# Antibody Fv replacements against the molybdopterin synthase sulfur carrier subunit

The target was the bacterial molybdopterin synthase sulfur carrier subunit.

Target sequence: MNHEPISEDIQITVKLFAIFQEILATDEMQITLASGTSVSQIFDRLVSQHPHLEKWRSLTRYAVNLNFAEPQTILKNGDEVALIPPVSGG

Starting Fv, numbered sequentially along each chain: VH: EVQLVQSGAEVKKPGDSLKISCKGSGYTSGIILVGWVRQKPGKGLEWMGIIMMEYSNKRYSPSSLGQVSISVDKSISTAYLQWSSLKASDTAMYYCARSVFDYDKKYWSIQFQYWGQGTLVTVSS VL: QSVLTQPPSVSAAPGQKVTISCSGSNSNIGGLYVSWYQQLPETAPKLLIYENNKRPSGIPDRFSGSKSGTSATLGITGLQTGDEADYYCGTYDNSLGIYVFGTGTKVTVL

Predicted starting complex, target first:
């Protein structure tokens, strides 16, 4: 695992709900990522271990510290990321 | 129509515990976020923290972290703000406010569409 | 130390226009939606403008919002005595990971 020469790893908390919670069998995970990692790259990590998650990628919204985030949003050490799956309308 | 009704005014002494409530009614589709906002006498609005009703994940302002506890009971659509030991400097009006994340939107930011009437907390010796 | 700075007060005669600035940074106003809140005397705040320039139902069009760069502006035309209130901008700050209100502006109708 290579980083840029001056980058540090960051620690991210990922909160999982609904289908993600069911498939991954947890409601939370701690992830170590390279500095400069975007929020959508968390999904890449999950798909690498659970390929069937790929079908939810385009339907997933991200919240960083409980605010909606664009997929390219750069994460900081200590950020809490929620993967918000699609839900049925009421 | 969405309505937020807060618990009544409180007069307390330093060291007392306190739990105030914010009950929501009315239909809402989407993810509900409940924020707590403090307004000290003669001062502006200060965001204290926010909690997601459905899943209870929460975030505090730096000044509130470790000083208060935010919680929800989603079965009765109620959020709480709680102190284990009040200080005189906690004297303030406390508002709850709701932000709703619409699942159909591509992008949104926190914005508080609905506000409770406020709970006045007075802490004096 | 304020993340979102507003003038402490503005005033004008009835029928005139006032504008209220809200100065922020790239970590908030520059990249995220801005809201404005009105707080009438001894009342709870209410949402006046959302998503930079949109009005909730019931807010008259003499209230308007805009933003440019890292600054947002609330405009009030046709100023009325009922507009005397404190006005706050608000937005999320990505760097701090929190929501922030501006310092507040008291509007006085002369």
């Amino acid at each position: 695992m290579n980083h840029e020469p001056i980058s540090e790893d960051i620690q991210i908390t990922v909160k999982l709900f609904a289908i993600f919670q069911e498939i991954l069998a947890t409601d939370e995970m701690q992830i170590t990522l390279a500095s400069g990692t975007s929020v959508s790259q968390i999904f890449d990590r999950l798909v690498s271990q659970h390929p069937h998650l790929e079908k939810w990628r385009s339907l997933t919204r991200y919240a960083v510290n409980l605010n909606f985030a664009e997929p390219q949003t750069i994460l900081k050490n200590g950020d809490e990321v929620a993967l918000i799956p699609p839900v049925s309308g009421g | 129509e969405v309505q937020l009704v807060q618990s009544g005014a409180e007069v307390k002494k330093p060291g007392d515990s306190l739990k105030i409530s914010c009950k929501g009614s009315g239909y809402t589709s989407g993810i509900i976020l409940v924020g707590w906002v403090r307004q000290k006498p003669g001062k502006g609005l200060e965001w204290m923290g926010i909690i997601m009703m459905e899943y209870s994940n929460k975030r505090y302002s730096p000044s509130s972290l470790g000083q208060v506890s935010i919680s929800v009971d989603k079965s009765i659509s109620t959020a709480y703000l709680q102190w284990s030991s009040l200080k005189a400097s906690d004297t303030a009006m406390y508002y709850c406010a709701r932000s709703v994340f619409d699942y159909d939107k591509k992008y949104w930011s926190i914005q508080f569409q609905y506000w409770g009437q406020g709970t006045l907390v007075t802490v004096s010796s | 130390q304020s993340v979102l700075t507003q003038p402490p007060s503005v005033s004008a005669a009835p029928g005139q226009k006032v504008t209220i600035s809200c100065s922020g940074s790239n970590s908030n106003i520059g990249g995220l939606y801005v809201s404005w809140y009105q707080q009438l005397p001894e009342t709870a705040p209410k949402l006046l403008i959302y998503e930079n320039n949109k009005r909730p139902s019931g807010i008259p069009d003499r209230f308007s919002g805009s933003k440019s760069g890292t600054s947002a502006t609330l405009g009030i035309t046709g100023l009325q005595t009922g507009d005397e209130a404190d006005y706050y901008c608000g937005t999320y700050d990505n760097s701090l990971g929190i929501y922030v209100f501006g310092t507040g502006t008291k509007v006085t109708v002369l």

Every structure and binding effect described here was a computational prediction, and none was measured.

## Heavy CDR3 and light CDR1 along target N67 to E70

Trial 1 introduced heavy I110N, which was predicted to be beneficial relative to the starting design. The isoleucine had hydrogen-bonded to target N67 through its backbone, whereas the asparagine packed against N67 without that bond. A small amide may have suited this polar neighbour better than a branched hydrocarbon, although the contacts alone did not explain the gain. The variant became the parent, the best design so far and the reference for the next replacement.

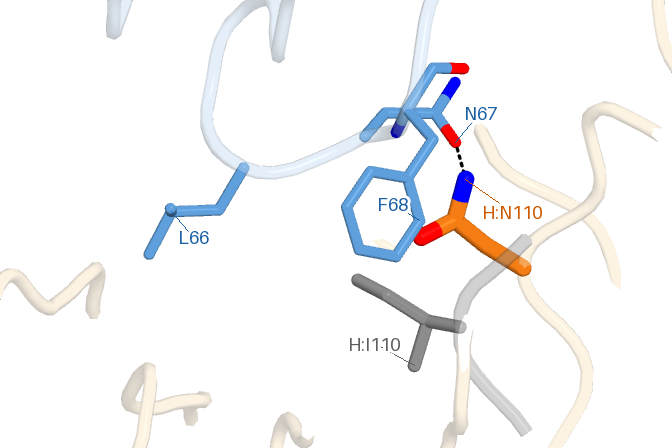
Heavy I110N beside target L66, N67 and F68, with the old side chain in gray, the new one in orange and target residues in blue. Throughout, dashed lines are the polar contacts of just the one model drawn; some don't hold up in repeat predictions, and the text doesn't count them.

In trial 2, light Y33H was predicted to be neutral. The tyrosine had only grazed target E70, and the histidine made no persistent contact with the target. The position apparently contributed little with either ring, and the parent kept its tyrosine.

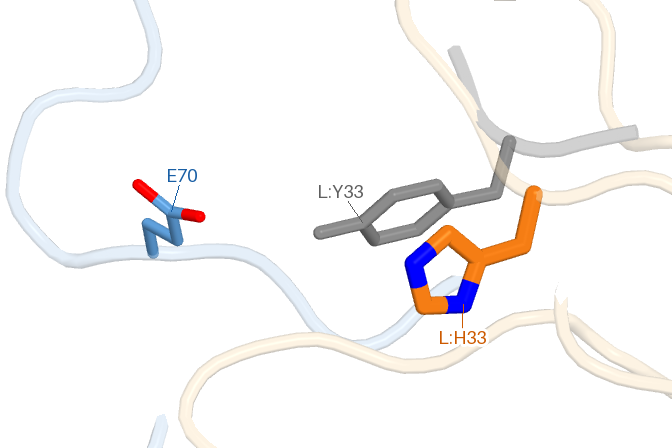
Light Y33H near target E70.

Heavy W108N, in trial 3, was predicted to be advantageous. The tryptophan had lain against target F68, A69 and E70. The asparagine instead hydrogen-bonded to target N67, and its backbone bonded to the backbone of F68. Neighbouring heavy Y107 took up packing on target F68, A69 and E70, while light Y92 lost its packing and hydrogen bond with target N65. Removing the bulky indole plausibly let the loop form polar contacts while an adjacent ring covered the vacated surface. The replacement was carried forward.

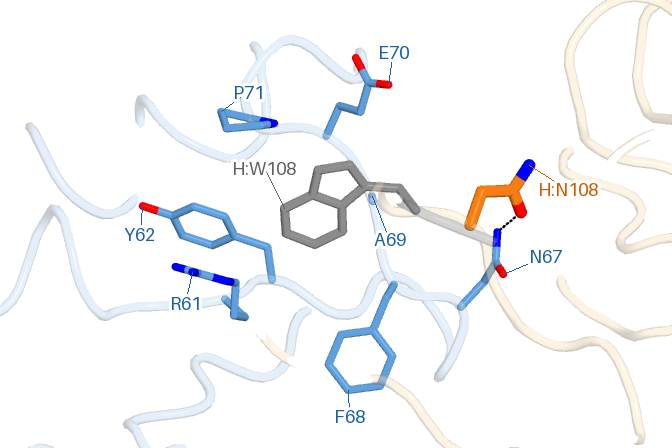
Heavy W108N with target R61, Y62 and the stretch from N67 to P71.

## Heavy CDR2 and CDR3 around target R61 and I84 to V87

Trial 4 combined heavy R59W/Y103I and was predicted to be severely damaging. In the parent, heavy R59 had packed against target N65 and hydrogen-bonded to it. Heavy Y103 had rested on target R61 and P86, bonding to R61 through its own backbone and to the backbone of P85 through its side chain. The variant could not be placed reliably on the target, so its contacts were unknown. Both replacements removed polar groups that had been in use, but their effects could not be separated. Neither was kept.

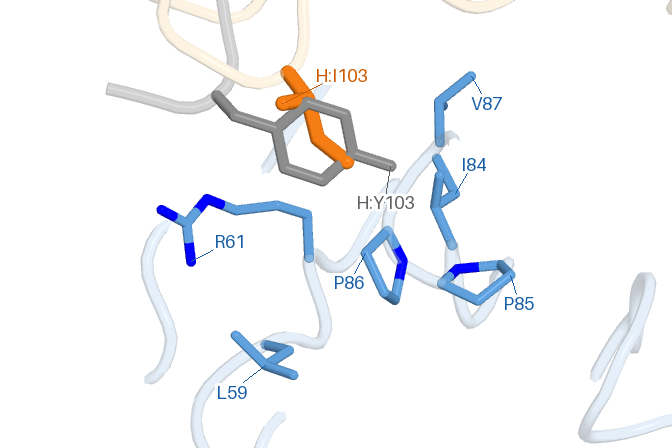
Heavy Y103I with target L59, R61 and I84 to V87.

The pair in trial 5, heavy Y55W/F101L, was predicted to be beneficial. Heavy Y55 had touched target F17 and I84, and the tryptophan kept both while extending to P85 and V87. At heavy 101, leucine retained the phenylalanine's packing on target R61 and F68.

The surroundings also adjusted. Heavy Y103 reached target I84, heavy N108 packed against target F68, and heavy N110 gained a hydrogen bond to the F68 backbone, while heavy I31, M52 and Y107 withdrew from that residue. Wider coverage of a hydrophobic patch by the indole was one plausible explanation, and extra room left by the smaller leucine was another. Neither replacement was tested alone, and both entered the parent.

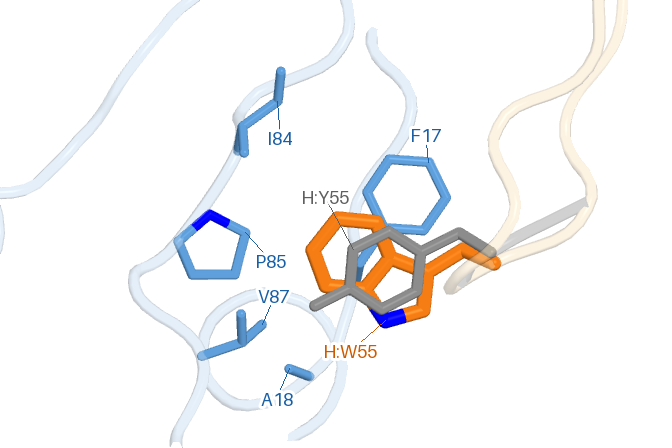
Heavy Y55W with target F17, A18, I84, P85 and V87.

In trial 6, heavy Y103R was predicted to be strongly deleterious. The tyrosine had packed against target R61, I84, P85 and P86, with hydrogen bonds to R61 and the P85 backbone. Arginine merely brushed target P86, V87 and S88. Heavy M52 also lost target I84 and heavy N110 lost its packing on target F68, although heavy L33 gained target L66. A flexible cation was probably a poor substitute for a ring lying against prolines, especially beside the positive charge of target R61. The tyrosine stayed.

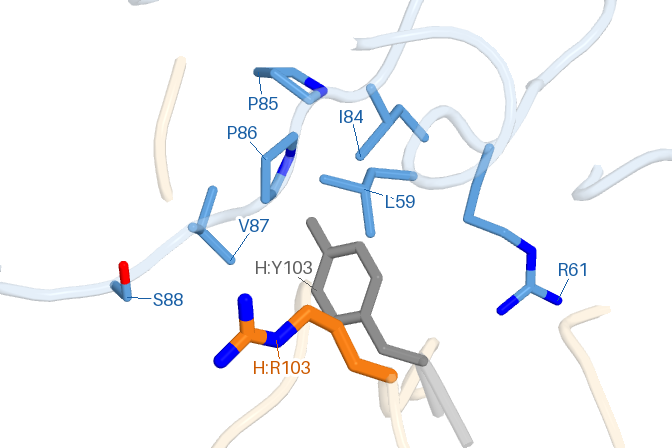
Heavy Y103R with target L59, R61 and I84 to S88.

## Heavy CDR3 around target L66 to E70

Trial 7 restored a starting residue with heavy N110I, and this was predicted to be highly damaging. In the parent, the asparagine hydrogen-bonded to the backbones of target L66 and F68 and packed against N67 and F68. Isoleucine engaged only target N67, through packing and a bond from its own backbone. Heavy W55 also lost target V87. New contacts from heavy N57 to target L66 and from light Y92 to the backbone of target N65 evidently did not compensate. Together with trial 1, this suggested that the target backbone here favored a side chain able to hydrogen-bond to it. The parent was unchanged.

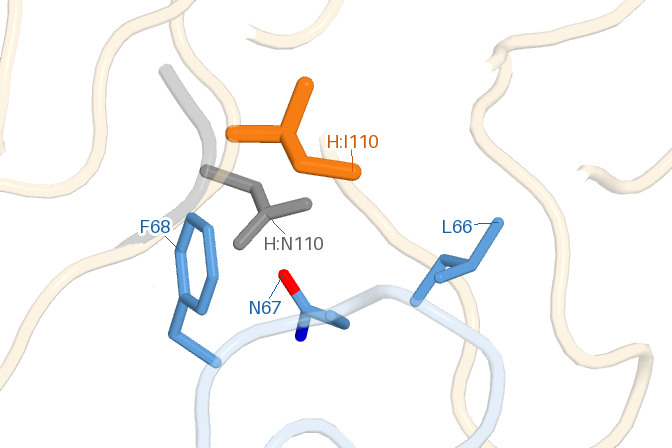
Heavy N110I with target L66, N67 and F68.

Heavy Y27H/L101S, in trial 8, was predicted to be strongly deleterious. Heavy Y27 had only skimmed target G90, and the histidine had no lasting contact. Serine at heavy 101 still touched target F68 but exchanged the leucine's packing on target R61 for a hydrogen bond. Heavy I31 gained contact with target F68, whereas heavy N108 lost it, and heavy N110 lost both its bond to the F68 backbone and its packing on target N67. The leucine's bulk may have supported the surrounding loop, but a contribution from heavy Y27H could not be excluded. The pair was discarded.

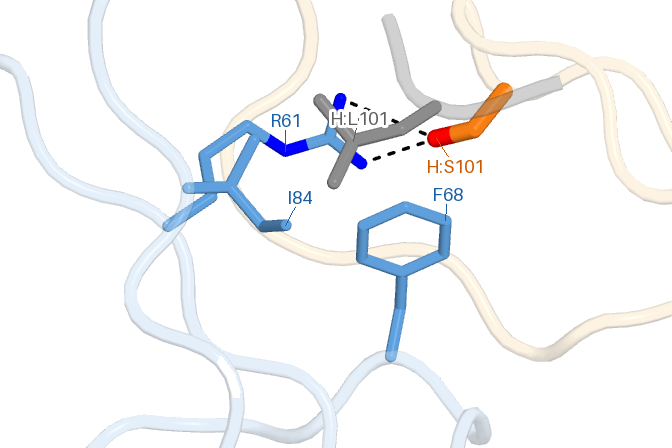
Heavy L101S with target R61, F68 and I84.

Trial 9, the double reversion heavy N108W/N110I, was predicted to be severely damaging. Heavy N108 had packed against target F68, while the much larger tryptophan made only glancing contact with F68 and A69. Isoleucine at heavy 110 again gave up the bonds to the backbones of target L66 and F68 and engaged only N67. Heavy M52 lost target I84 as well. Because heavy N110I alone had carried a large penalty, this trial said little about any added cost of the tryptophan. Both asparagines were retained.

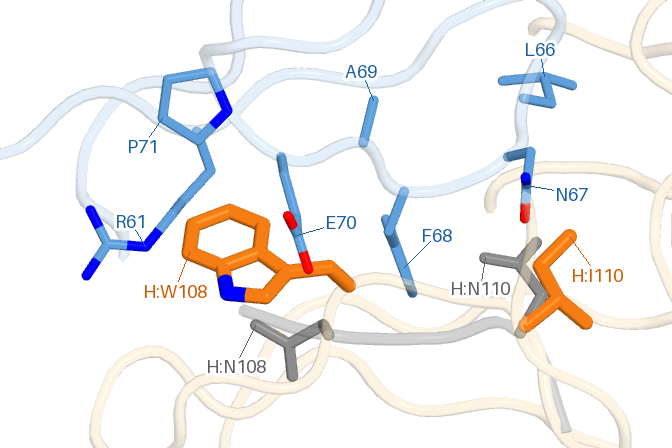
Heavy N108W/N110I with target R61 and L66 to P71.

In trial 10, heavy Y107N was predicted to be deleterious. The tyrosine had leaned on target E70, whereas the asparagine left it and only brushed target R61. Heavy N108 picked up target A69 and E70, and heavy I31 picked up target F68, without making good the loss. The shorter side chain probably lacked the reach and broad surface of the ring, so the aromatic-to-amide change that had helped at heavy 108 did not transfer to its neighbour. The parent kept heavy Y107.

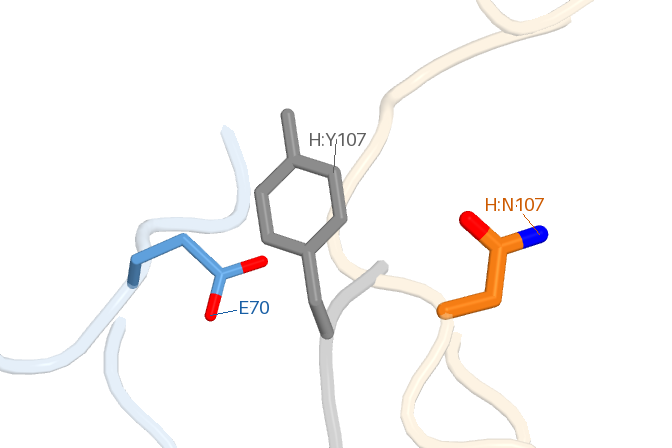
Heavy Y107N near target E70.

Trial 11 tested heavy N110V, which was predicted to be highly damaging. Valine made a backbone hydrogen bond to target N67, but reproduced neither the asparagine's bonds to the L66 and F68 backbones nor its packing. Heavy L101 lost target R61, heavy M52 lost target I84, and the hydrogen bond from light Y92 moved to the backbone of target N65. Since valine is close to asparagine in size, the result pointed to the missing amide, or perhaps to branching near the backbone, more than to excess bulk. The variant was dropped.

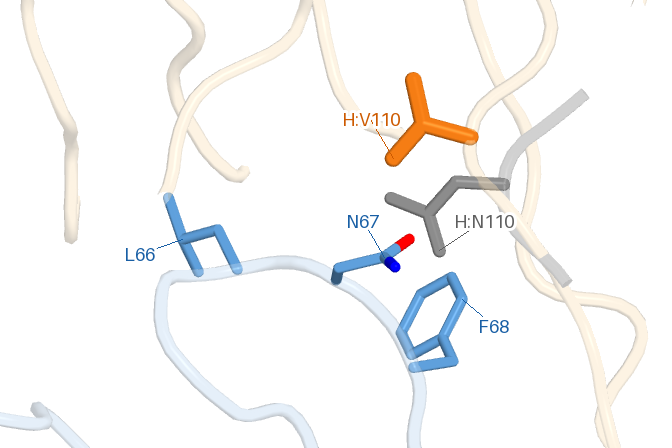
Heavy N110V with target L66, N67 and F68.

Heavy S109D was predicted to be deleterious in trial 12. Serine and aspartate both made only marginal contact with target F68, so the contacts offered no explanation. A negative charge between heavy N108 and N110 might have disturbed the loop, but that remained conjecture. Serine was kept.

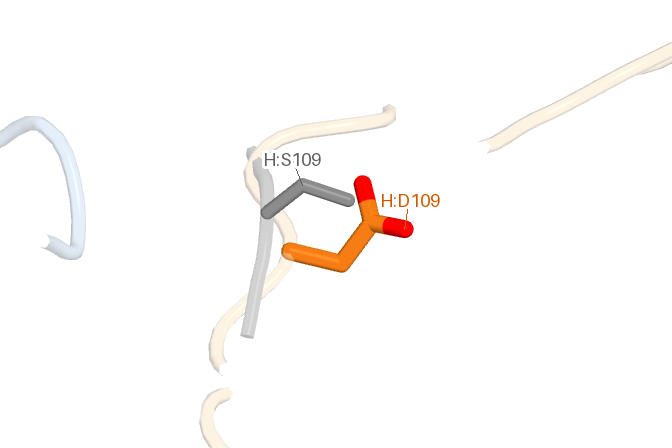
Heavy S109D, with no target residue near enough to be drawn.

## Heavy-chain loops facing target L66 to F68 and the C-terminal tail

In trial 13, heavy G30F was predicted to be damaging. Glycine had made no stable target contact, while phenylalanine lay against V87, S88 and G89 in the target's tail. Heavy I31 gained target F68 and heavy L33 and M52 gained target L66, but heavy M52 and Y103 both lost target I84. Packing on a probably mobile tail may have been worth less than packing on the I84 strand, or the loop may have needed glycine's flexibility. Despite its added contacts, the replacement was not carried forward.

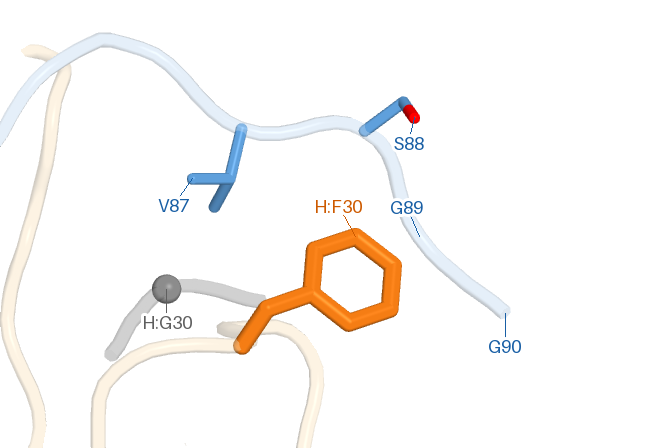
Heavy G30F with target V87, S88, G89 and G90.

Heavy N110F, in trial 14, was predicted to be strongly deleterious. Phenylalanine packed against target L66, and its backbone bonded to target N67 and the L66 backbone. The asparagine's side-chain bonds and its contact with target F68 were gone. Elsewhere, heavy R59 lost its bond to target N65, heavy Y103 its packing on target P85, and heavy M52 its contact with target I84. An aromatic ring had now fared as poorly as two branched aliphatic side chains, which made the missing amide the simplest shared explanation. Heavy N110 remained.

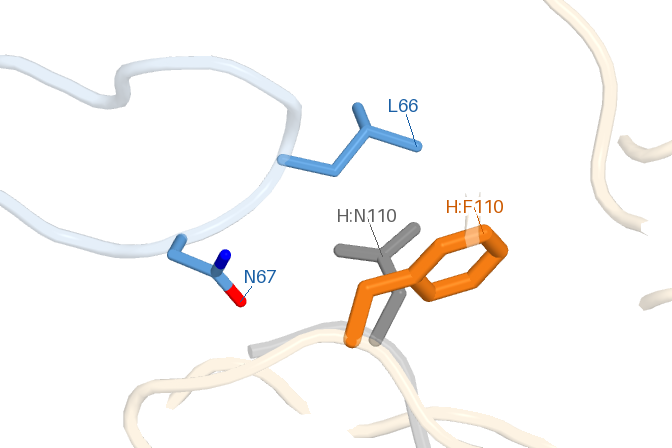
Heavy N110F with target L66 and N67, the parent overlaid on the variant's pose.

Trial 15 introduced heavy L33S and was predicted to be severely damaging. Both leucine and serine touched target F68, so the visible differences lay elsewhere. Heavy W55 lost target V87 and heavy N108 lost target F68, while heavy M52 gained target L66, heavy L101 gained target I84 and light Y33 gained target E70. These exchanges did not clearly account for so large an effect. A small hydroxyl-bearing side chain may have filled the space beside the target's phenyl ring less well than leucine, which was retained.

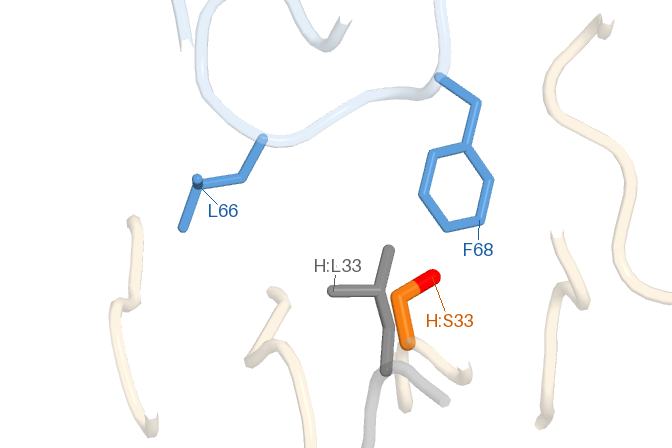
Heavy L33S with target L66 and F68.

In trial 16, heavy K58Y was predicted to be deleterious. Lysine had grazed target L66, and tyrosine made similarly faint contact with target L66 and E80. Heavy M52 lost its packing on target I84, but that contact had vanished after several unrelated replacements and gave no specific explanation here. The parent stayed as it was.

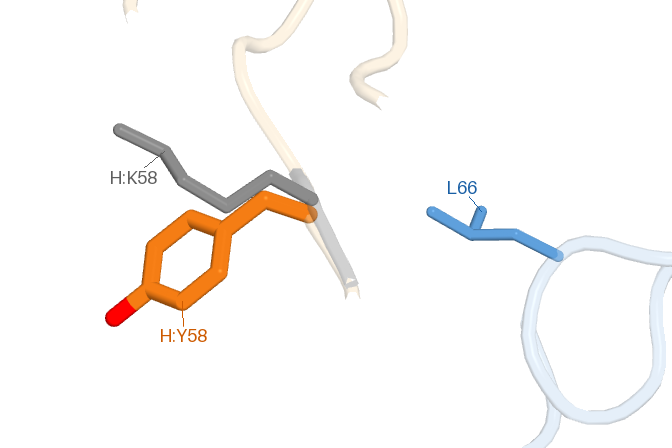
Heavy K58Y near target L66.

Heavy L33Y was predicted to be highly damaging in trial 17. Leucine had packed against target F68, and tyrosine reached both L66 and F68, but the Fv shifted on the target. The ring was probably too large to fit the parent's arrangement. Read alongside the serine variant, this suggested a preference for a medium-sized nonpolar side chain, and leucine was again kept.

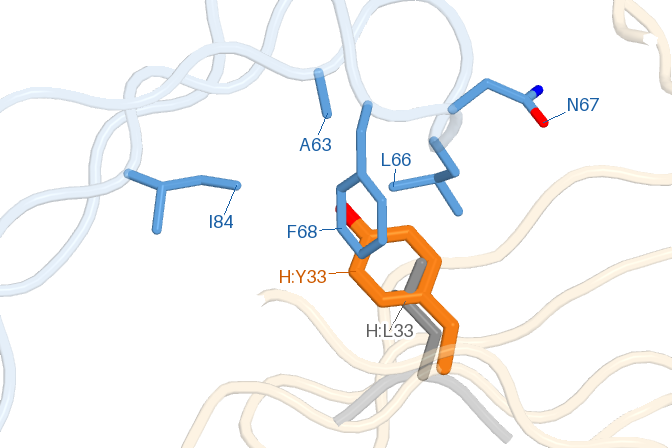
Heavy L33Y with target A63, L66, N67, F68 and I84.

## Light CDR3 at target K76

Trial 18, light N94K, was predicted to be strongly deleterious. Both residues hydrogen-bonded to target K76 through their backbone. Losses appeared in the other chain, where heavy L33 left target F68 and heavy M52 and W55 left target I84. Repulsion between the new lysine and target K76 may have unsettled the wider interface, although the preserved local bond gave no direct evidence of it. The asparagine stayed.

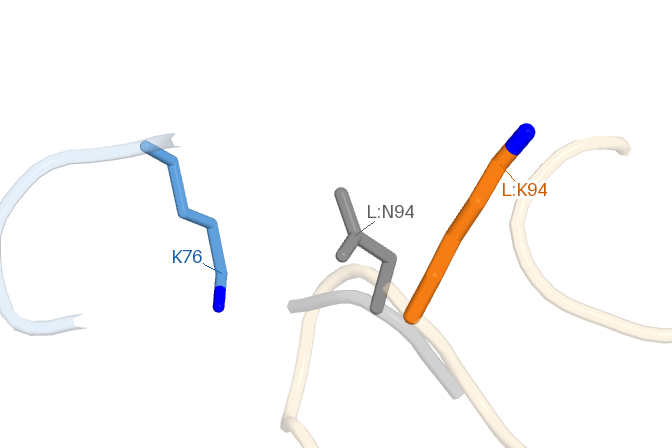
Light N94K beside target K76.

## The whole interface

The best design was the parent established in trial 5, carrying heavy Y55W/F101L/W108N/I110N with an unchanged light chain. Together, these replacements were predicted to be strongly advantageous over the starting Fv, and the interface was modelled with confidence.

Final sequence: VH: EVQLVQSGAEVKKPGDSLKISCKGSGYTSGIILVGWVRQKPGKGLEWMGIIMMEWSNKRYSPSSLGQVSISVDKSISTAYLQWSSLKASDTAMYYCARSVLDYDKKYNSNQFQYWGQGTLVTVSS VL: QSVLTQPPSVSAAPGQKVTISCSGSNSNIGGLYVSWYQQLPETAPKLLIYENNKRPSGIPDRFSGSKSGTSATLGITGLQTGDEADYYCGTYDNSLGIYVFGTGTKVTVL

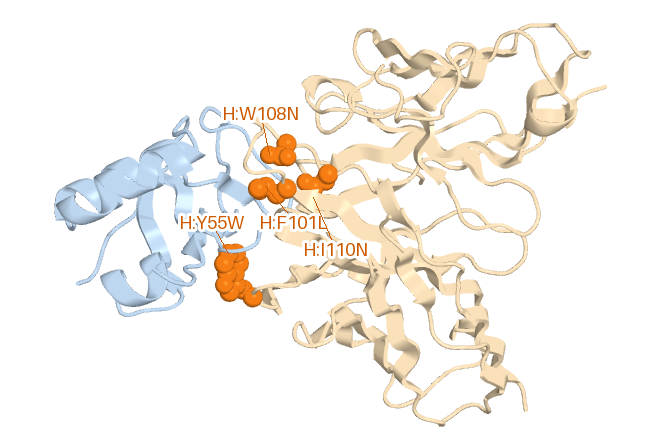
The final complex, with the target in pale blue, the Fv in pale orange and side chains that differ from the start as orange spheres.

Along target L66 to F68, the predictions favored small amides supported by nonpolar packing. The clearest preference was for asparagine at heavy 110, where it bonded to the target backbone and where isoleucine, valine and phenylalanine were all heavily penalized. Asparagine was also preferred to tryptophan at heavy 108. Against target F68, leucine suited heavy 33 far better than serine or tyrosine. Leucine also fitted heavy 101, although that position was only changed in pairs.

Aromatic rings covered the patch formed by target F17 and I84 to V87. Heavy Y103 supplied both packing and hydrogen bonds, and heavy W55 spanned the hydrophobic surface, with its predicted benefit inseparable from that of heavy L101. Tyrosine was also favored at heavy 107, against target E70. Heavy R59 and light Y92 hydrogen-bonded to target N65, and heavy I50, M52 and N57 added packing, but none of these was tested alone.

The predictions argued against positive charge at heavy 103 or light 94, near target R61 and K76, against aspartate at heavy 109, and against added rings at heavy 30 or 58. Overall, they favored preserving hydrogen bonds to the target backbone and well-fitted packing around target F68 and I84 over gaining contacts at the rim.